Designing a helical minibinder against FliS

A single phenylalanine sits among the leucines, isoleucines and charged side chains of a largely helical site on FliS, a flagellar secretion chaperone from Myxococcia.

Target sequence: MHNPYQSSRVLTADRGQLLLMLYDGALRFNGQAVDEIGRGQYLKALPYMRRVMAIVQELSAMLDHSRAPEICANLERLYQFVLDRIVAAQTDRSAKPLADVTRILGDLRQTWQEALEKANDKKPMERTG

Starting binder, a 71-residue minibinder: EESEESEESEESKEKIRKLIERLRELARALRKIIENADEDDEEDEIIKIMAKNMLDIVEDILESLEEELAQ

Predicted complex (target, then binder):
Amino acid sequence: MHNPYQSSRVLTADRGQLLLMLYDGALRFNGQAVDEIGRGQYLKALPYMRRVMAIVQELSAMLDHSRAPEICANLERLYQFVLDRIVAAQTDRSAKPLADVTRILGDLRQTWQEALEKANDKKPMERTG
Amino acid sequence: EESEESEESEESKEKIRKLIERLRELARALRKIIENADEDDEEDEIIKIMAKNMLDIVEDILESLEEELAQ
């Protein structure tokens, strides 16, 4: 017997935590790339930038377009912008485009955290008379 | 090679203009989502929160890029 409500709830909760973990990893690798470029160690920054790109591609693949196709499409466009900024950092050998990556991913992480917290707050609505 | 600095500066500004155009389109799409969200629908409320936060990100980056282009 398959219970779609349990699958959906588990996948939604696990996807929320997985998303936060992926954002944290991407932010950490991006910061390491910035540090290595700042030290003149461009070759050491390349693997970190590749890891950020891989994580962003995974974040894009995790989107559930069936529920909110418009916001998912716009989120994908924002992820593509992030990927393009990482490529620009590689081409320019510069950490400057990576500041956009930090800003976008950091604020998106906060957005997901707020959305997850709001979903939990709505469950205890029996309080207050 | 003799005009590389001039071509690099103009190429950099053109990259910024393209980024601005893409972000303005994204901001417009996000504003439509916010305007169309039904306040009585709890799923639309979460979508509205996401769209508003994404719009804030986009507008902050746009402001930075527009300042950079003006230099």

That phenylalanine is the target's Phe81. Every structure and binding outcome here comes from computation, not measurement. Each trial edits the best design so far and is compared with it, beginning with a binder that has no reliably modelled position on the target.

1. Problem: How do E45D and I49R alter the way the binder recognises the target? Solution: Predicted recognition worsens. These edits shorten an acid and replace a hydrophobic side chain with a charged one, both in the binder's second helix. Placement is uncertain before and after, so contacts cannot explain the decline.

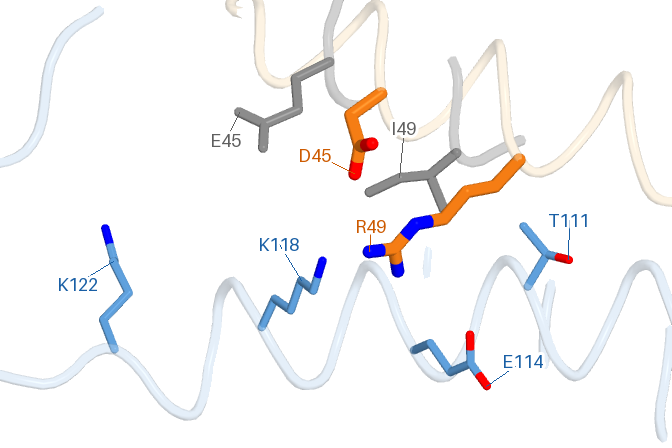
E45D and I49R near target Thr111, Glu114, Lys118 and Lys122, with old side chains gray, new ones orange and target residues blue. These views use one predicted model apiece and draw its polar contacts as dashes; the text counts only contacts that most of the models share.

2. Problem: Would a variant with E45S and A51L lose grip on the target? Solution: Yes, its predicted grip loosens. The second helix sheds a charge and gains hydrophobic bulk, but still finds no dependable position. The starting design stays.

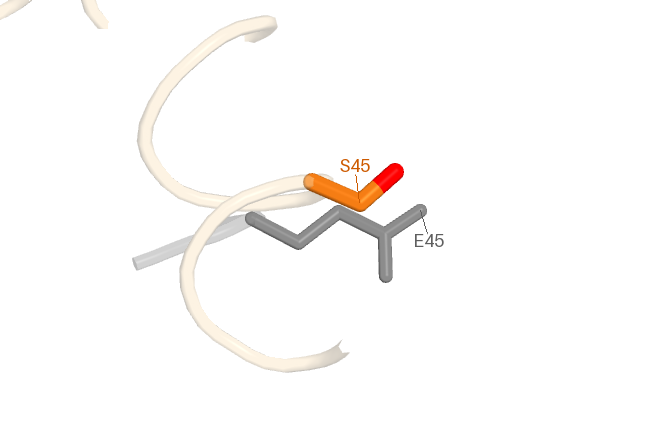
E45S, with the old binder overlaid on the new pose and no target residue close enough to draw.

3. Problem: What is the binding consequence of N36K? Solution: Improvement, and a large one in the prediction. The binder now takes a definite position, with Lys36 of its first helix forming a salt bridge to target Glu70. A long, positive side chain probably anchors the helix as neutral asparagine cannot. The edit is kept.

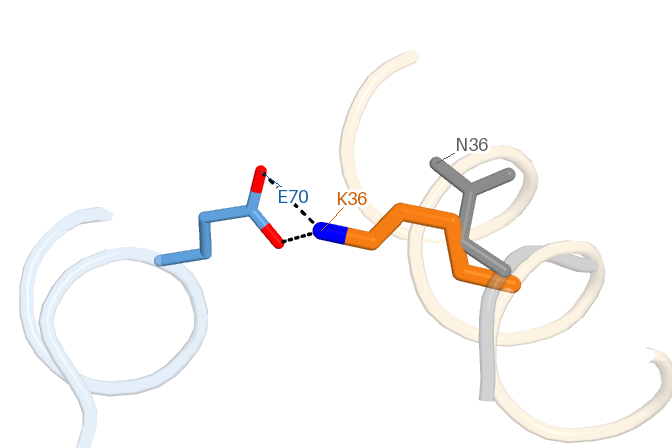
N36K beside target Glu70.

4. Problem: What effect do A29S and I61L have on affinity? Solution: Predicted affinity increases. In the first helix, Ala29 only grazes target Asn74 and Arg77, whereas serine's hydroxyl hydrogen-bonds to Asn74. In the second, Leu61 keeps isoleucine's contacts with target Asp100 and Ile104 but leaves Phe81. Both edits carry forward, though this trial cannot divide the credit.

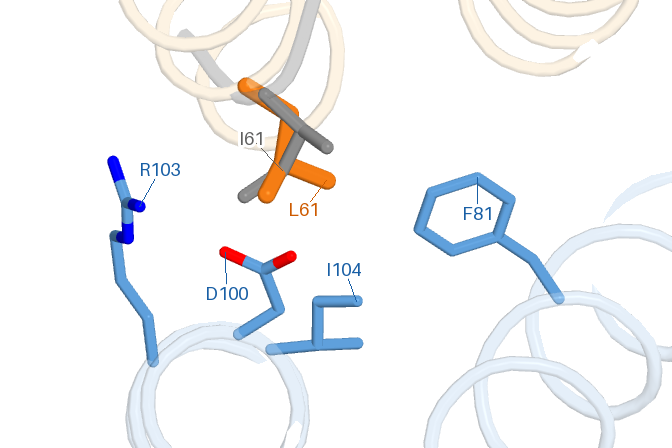
I61L among target Phe81, Asp100, Arg103 and Ile104.

5. Problem: Would L19A with L23F be a step backward? Solution: Yes, predicted binding worsens sharply. Binder Leu19 rests against target Phe81 and Arg85, while alanine hardly reaches Phe81. Position 23 meets that ring with either side chain. Binder Glu25 gains a salt bridge to target Arg77, but second-helix contacts with target Ala68 and Ile104 disappear, suggesting a wider shift in fit.

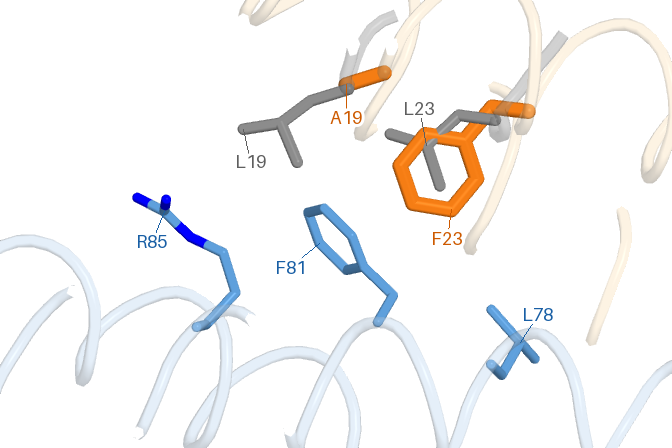
L19A and L23F near target Leu78, Phe81 and Arg85.

6. Problem: Does S29A favour binding or disfavour it? Solution: It disfavours it in the model. Removing the hydroxyl trades the hydrogen bond to target Asn74 for glancing contact with Asn74 and Arg77. This lone reversal supports a contribution from Ser29, which stays.

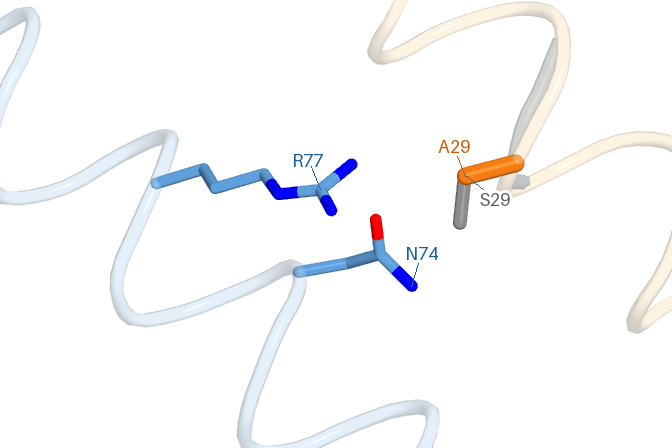
S29A beside target Asn74 and Arg77.

7. Problem: How do K36N and L61I alter recognition? Solution: Predicted recognition worsens greatly. Asn36 has no lasting partner in place of the salt bridge to target Glu70. Ile61 meets target Phe81, Arg103 and Ile104 but leaves Asp100. Given trial 3, the missing bridge is a likely cause, although both reversals may matter.

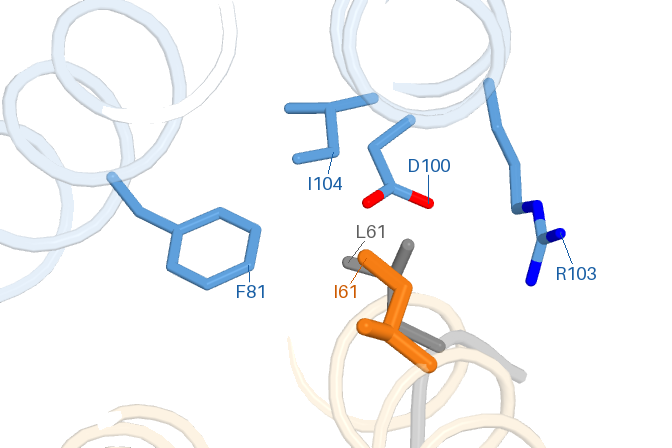
L61I among target Phe81, Asp100, Arg103 and Ile104.

8. Problem: Would I49F with M50V cost the binder grip? Solution: No, its predicted grip tightens. In the second helix, Phe49 lies against target Thr111, Glu114 and Ala115, where isoleucine meets Glu114, Ala115 and Lys118. Val50 retains methionine's contacts with target Ile71, Thr111 and Trp112, giving up Leu75. A broad ring beside a compact side chain may fit better, even though binder Asn53 loses its hydrogen bond to target Glu114. Both edits are kept.

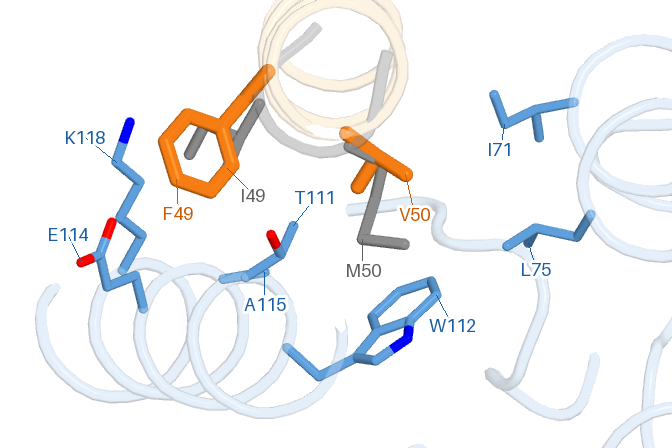
I49F and M50V near target Ile71, Thr111, Trp112, Glu114 and Ala115.

9. Problem: Which word sums up the binding consequence of I46W and D60P? Solution: Decline, predicted to be steep. Binder Ile46 brushes target His2, Asn3 and Ala115, while tryptophan leans on Ala68. Pro60 forfeits aspartate's salt bridge to target Arg103. Proline also lacks the backbone hydrogen a helix needs, so it may distort the second helix, though the bulky tryptophan could share the blame.

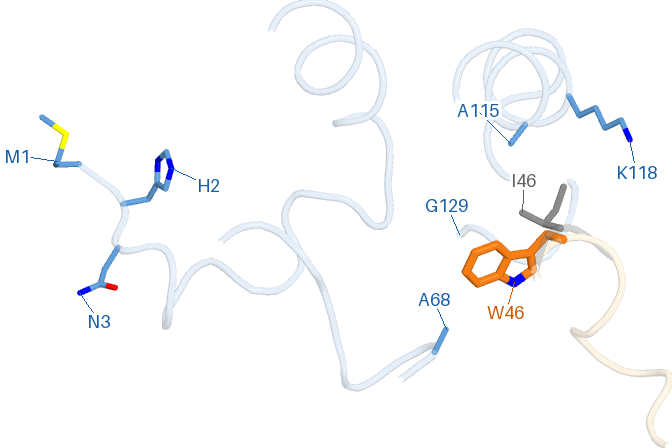
I46W near target His2, Asn3, Ala68 and Ala115.

10. Problem: How does affinity respond to R22K and E68D? Solution: Predicted affinity decreases, although both charges are preserved. Binder Lys22 still pairs with target Asp84 but loses arginine's contact with Phe81. Binder Asp68 loses glutamate's salt bridge to target Lys96. Arginine's flat tip and glutamate's extra reach may both count.

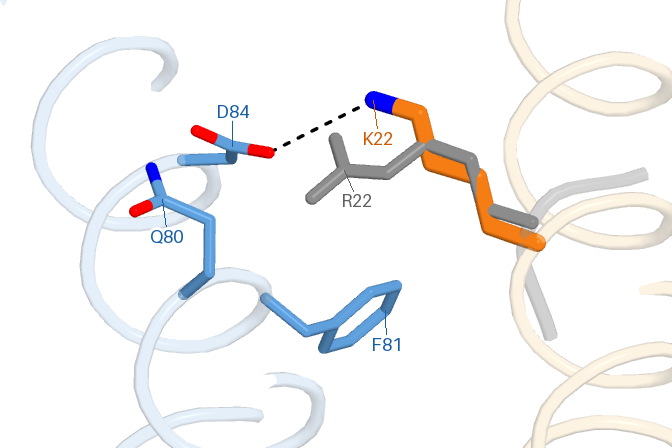
R22K beside target Gln80, Phe81 and Asp84.

11. Problem: Would E43N with L61F set this binder back? Solution: Yes, predicted binding is far worse. Binder Glu43 touches target Met1 and hydrogen-bonds to His2, whereas asparagine holds nothing steadily. Phe61 adds target Phe81 and Arg103 to leucine's partners, but extra contact need not mean better fit. The two effects cannot be separated here.

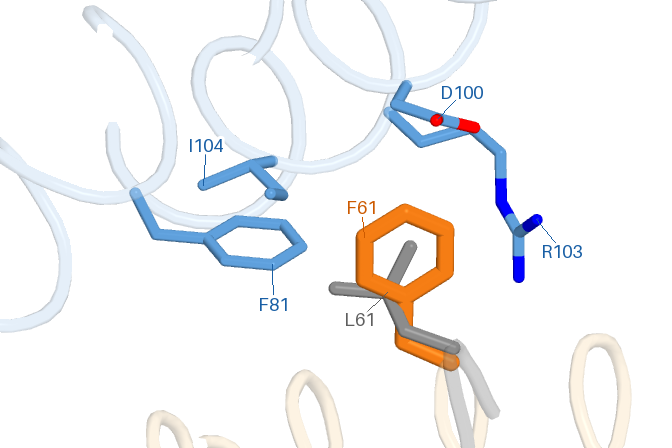
L61F among target Phe81, Asp100, Arg103 and Ile104.

12. Problem: Does L26H work for binding or against it? Solution: Strongly against it, the model predicts. Binder Leu26 nestles among target Asn74, Arg77 and Leu78. Histidine keeps those neighbours and adds hydrogen bonds to Asn74, including its backbone. Burying a polar ring beside Leu78 probably costs more than those bonds repay.

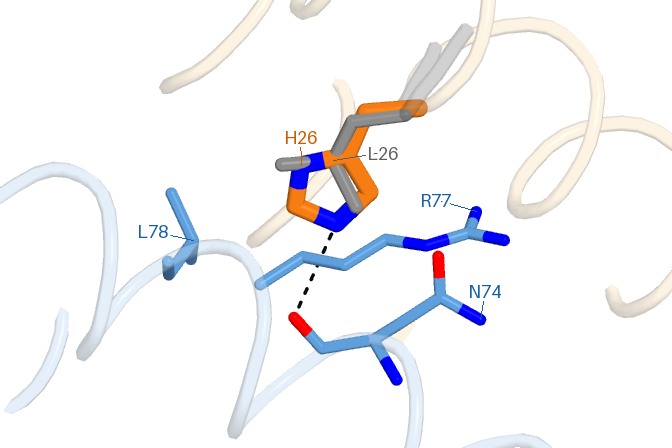
L26H among target Asn74, Arg77 and Leu78.

13. Problem: How does L19W change recognition of the target? Solution: Predicted recognition worsens. Tryptophan keeps leucine's contact with target Phe81, leaves Arg85, reaches Gln80 and hydrogen-bonds to Asp84. Meanwhile, the salt bridges from binder Arg22 to target Asp84 and binder Glu68 to target Lys96 vanish. The large ring seems to gain its contacts at other residues' expense.

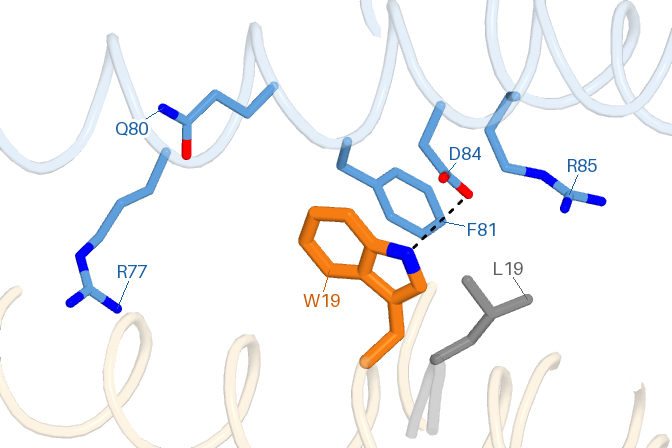
L19W near target Gln80, Phe81, Asp84 and Arg85.

14. Problem: Would the binder lose grip with L19Q and I46V? Solution: Yes, its grip is expected to loosen. Binder Gln19 touches target Phe81 but no longer Arg85, and the shorter Val46 skims Ala115 while leaving His2 and Asn3. Every replacement tried for Leu19 suggests that a medium hydrophobic side chain suits it, though only tryptophan is tested alone.

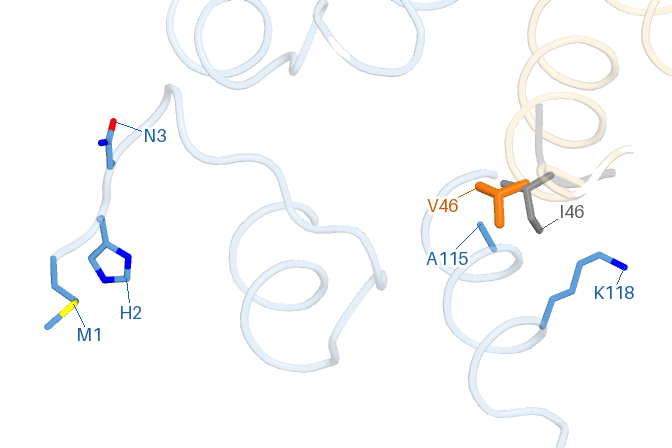
I46V near target His2, Asn3 and Ala115.

15. Problem: What verdict describes the binding consequence of L23R and E43D? Solution: Decline, and a severe one by prediction. Binder Leu23 had covered target Phe81, and Glu43 had engaged Met1 and His2. Now the binder cannot be placed reliably. A charge in that hydrophobic contact is a plausible cause, but the shortened acid may contribute.

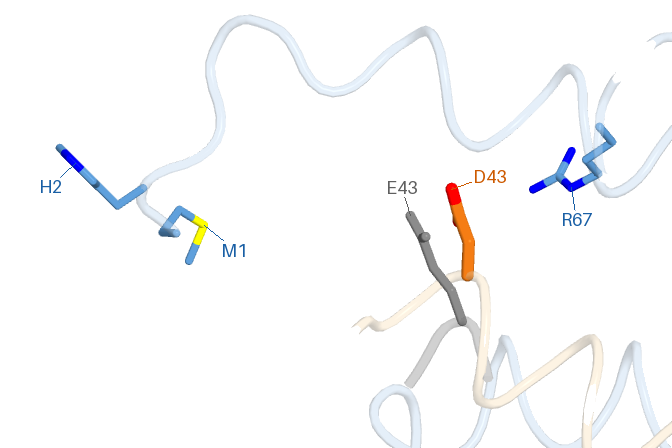
E43D near target Met1, His2 and Arg67.

16. Problem: What does N53Y do to affinity? Solution: Predicted affinity decreases greatly. Binder Asn53 sits against target Thr111, and with tyrosine there the model no longer settles on a binding position. The ring may be too large for the space between the helices.

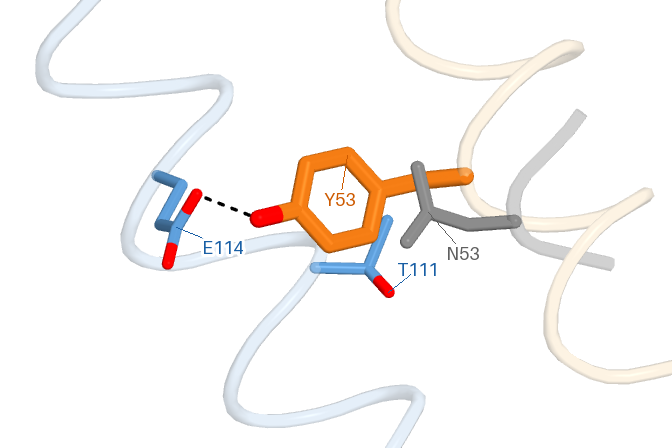
N53Y beside target Thr111 and Glu114.

17. Problem: Would I57T with D60Y be a step backward? Solution: No, a predicted step forward. Binder Thr57 keeps isoleucine's contacts with target Ile104 and Asp107, leaves Leu108 and adds a hydrogen bond to Asp107. Tyr60 replaces the salt bridge to target Arg103 with side-chain packing, a common arrangement between aromatic rings and arginine. Either edit could drive the gain, and both carry forward.

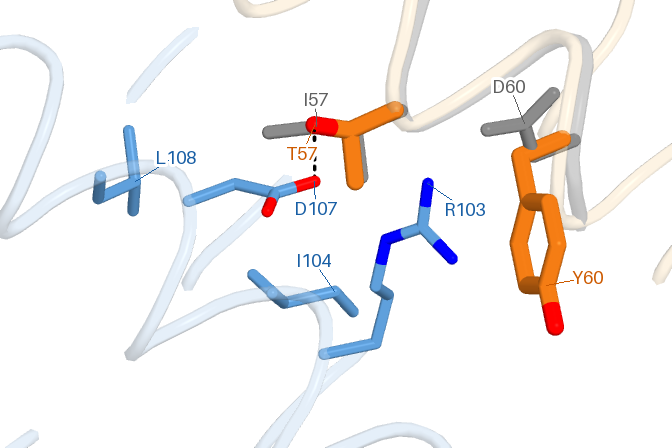
I57T and D60Y near target Arg103, Ile104, Asp107 and Leu108.

18. Problem: Does L61H favour binding or disfavour it? Solution: The prediction is that it disfavours it. Binder His61 keeps leucine's contacts with target Asp100 and Ile104 and adds Arg103. Leucine's shape and nonpolar surface probably suit Ile104 better, so it stays.

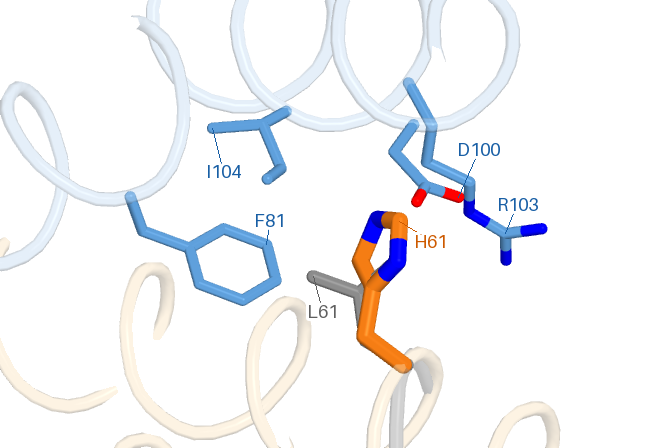
L61H among target Phe81, Asp100, Arg103 and Ile104.

19. Problem: How do I33A and E43F alter recognition? Solution: Predicted recognition is essentially unchanged. Ala33 only grazes target Glu70 and Ile71, which isoleucine contacts fully. Binder Glu43, by now salt-bridged to target Arg67, gives way to a ring resting on Ala68. Target Ile71 swaps binder partners, from Val50 and Met54 to Ile47 and Ala51, so gains may offset losses. Neither edit is kept.

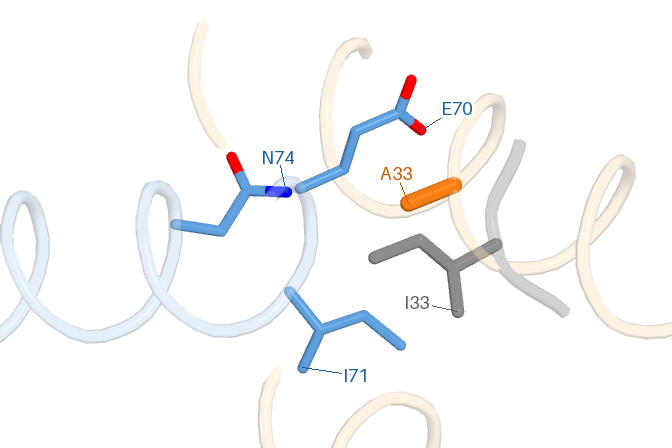
I33A beside target Glu70, Ile71 and Asn74.

The overall best design comes from trial 17 and carries A29S, N36K, I49F, M50V, I57T, D60Y and I61L. Its interface is confidently modelled, and its predicted binding is far better than the start's.

Final sequence: EESEESEESEESKEKIRKLIERLRELARSLRKIIEKADEDDEEDEIIKFVAKNMLDTVEYLLESLEEELAQ

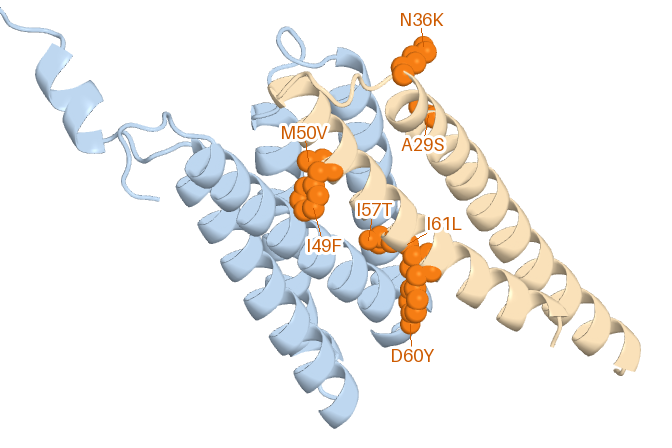
The whole final complex, with the target pale blue, the binder pale orange and side chains that differ from the start as orange spheres.

On the binder's first helix, the predictions favour medium hydrophobic side chains: Leu19 and Leu23 against target Phe81, and Leu26 against Leu78. Around them belong well-matched polar partners: Lys36 for target Glu70, Ser29 for Asn74 and Arg22 for Asp84.

On the second helix, they favour Phe49 with Val50 around target Thr111, and Thr57 with Tyr60 facing target Asp107 and Arg103, each supported only as a pair. Binder Met54 covers target Ile71, Leu75 and Leu78, modestly sized Asn53 fits against Thr111, and Leu61 meets Ile104. Binder Glu68 reaches target Lys96, while positions 33 and 43 appear more adaptable.

The predictions discourage large rings at binder positions 19 and 53 and histidine at 26 or 61. On evidence from paired edits, they also argue against a charge at 23, proline at 60 and shorter charged side chains at 22 and 68. A new hydrogen bond seems worthwhile only when it spares the hydrophobic fit and the neighbouring salt bridges.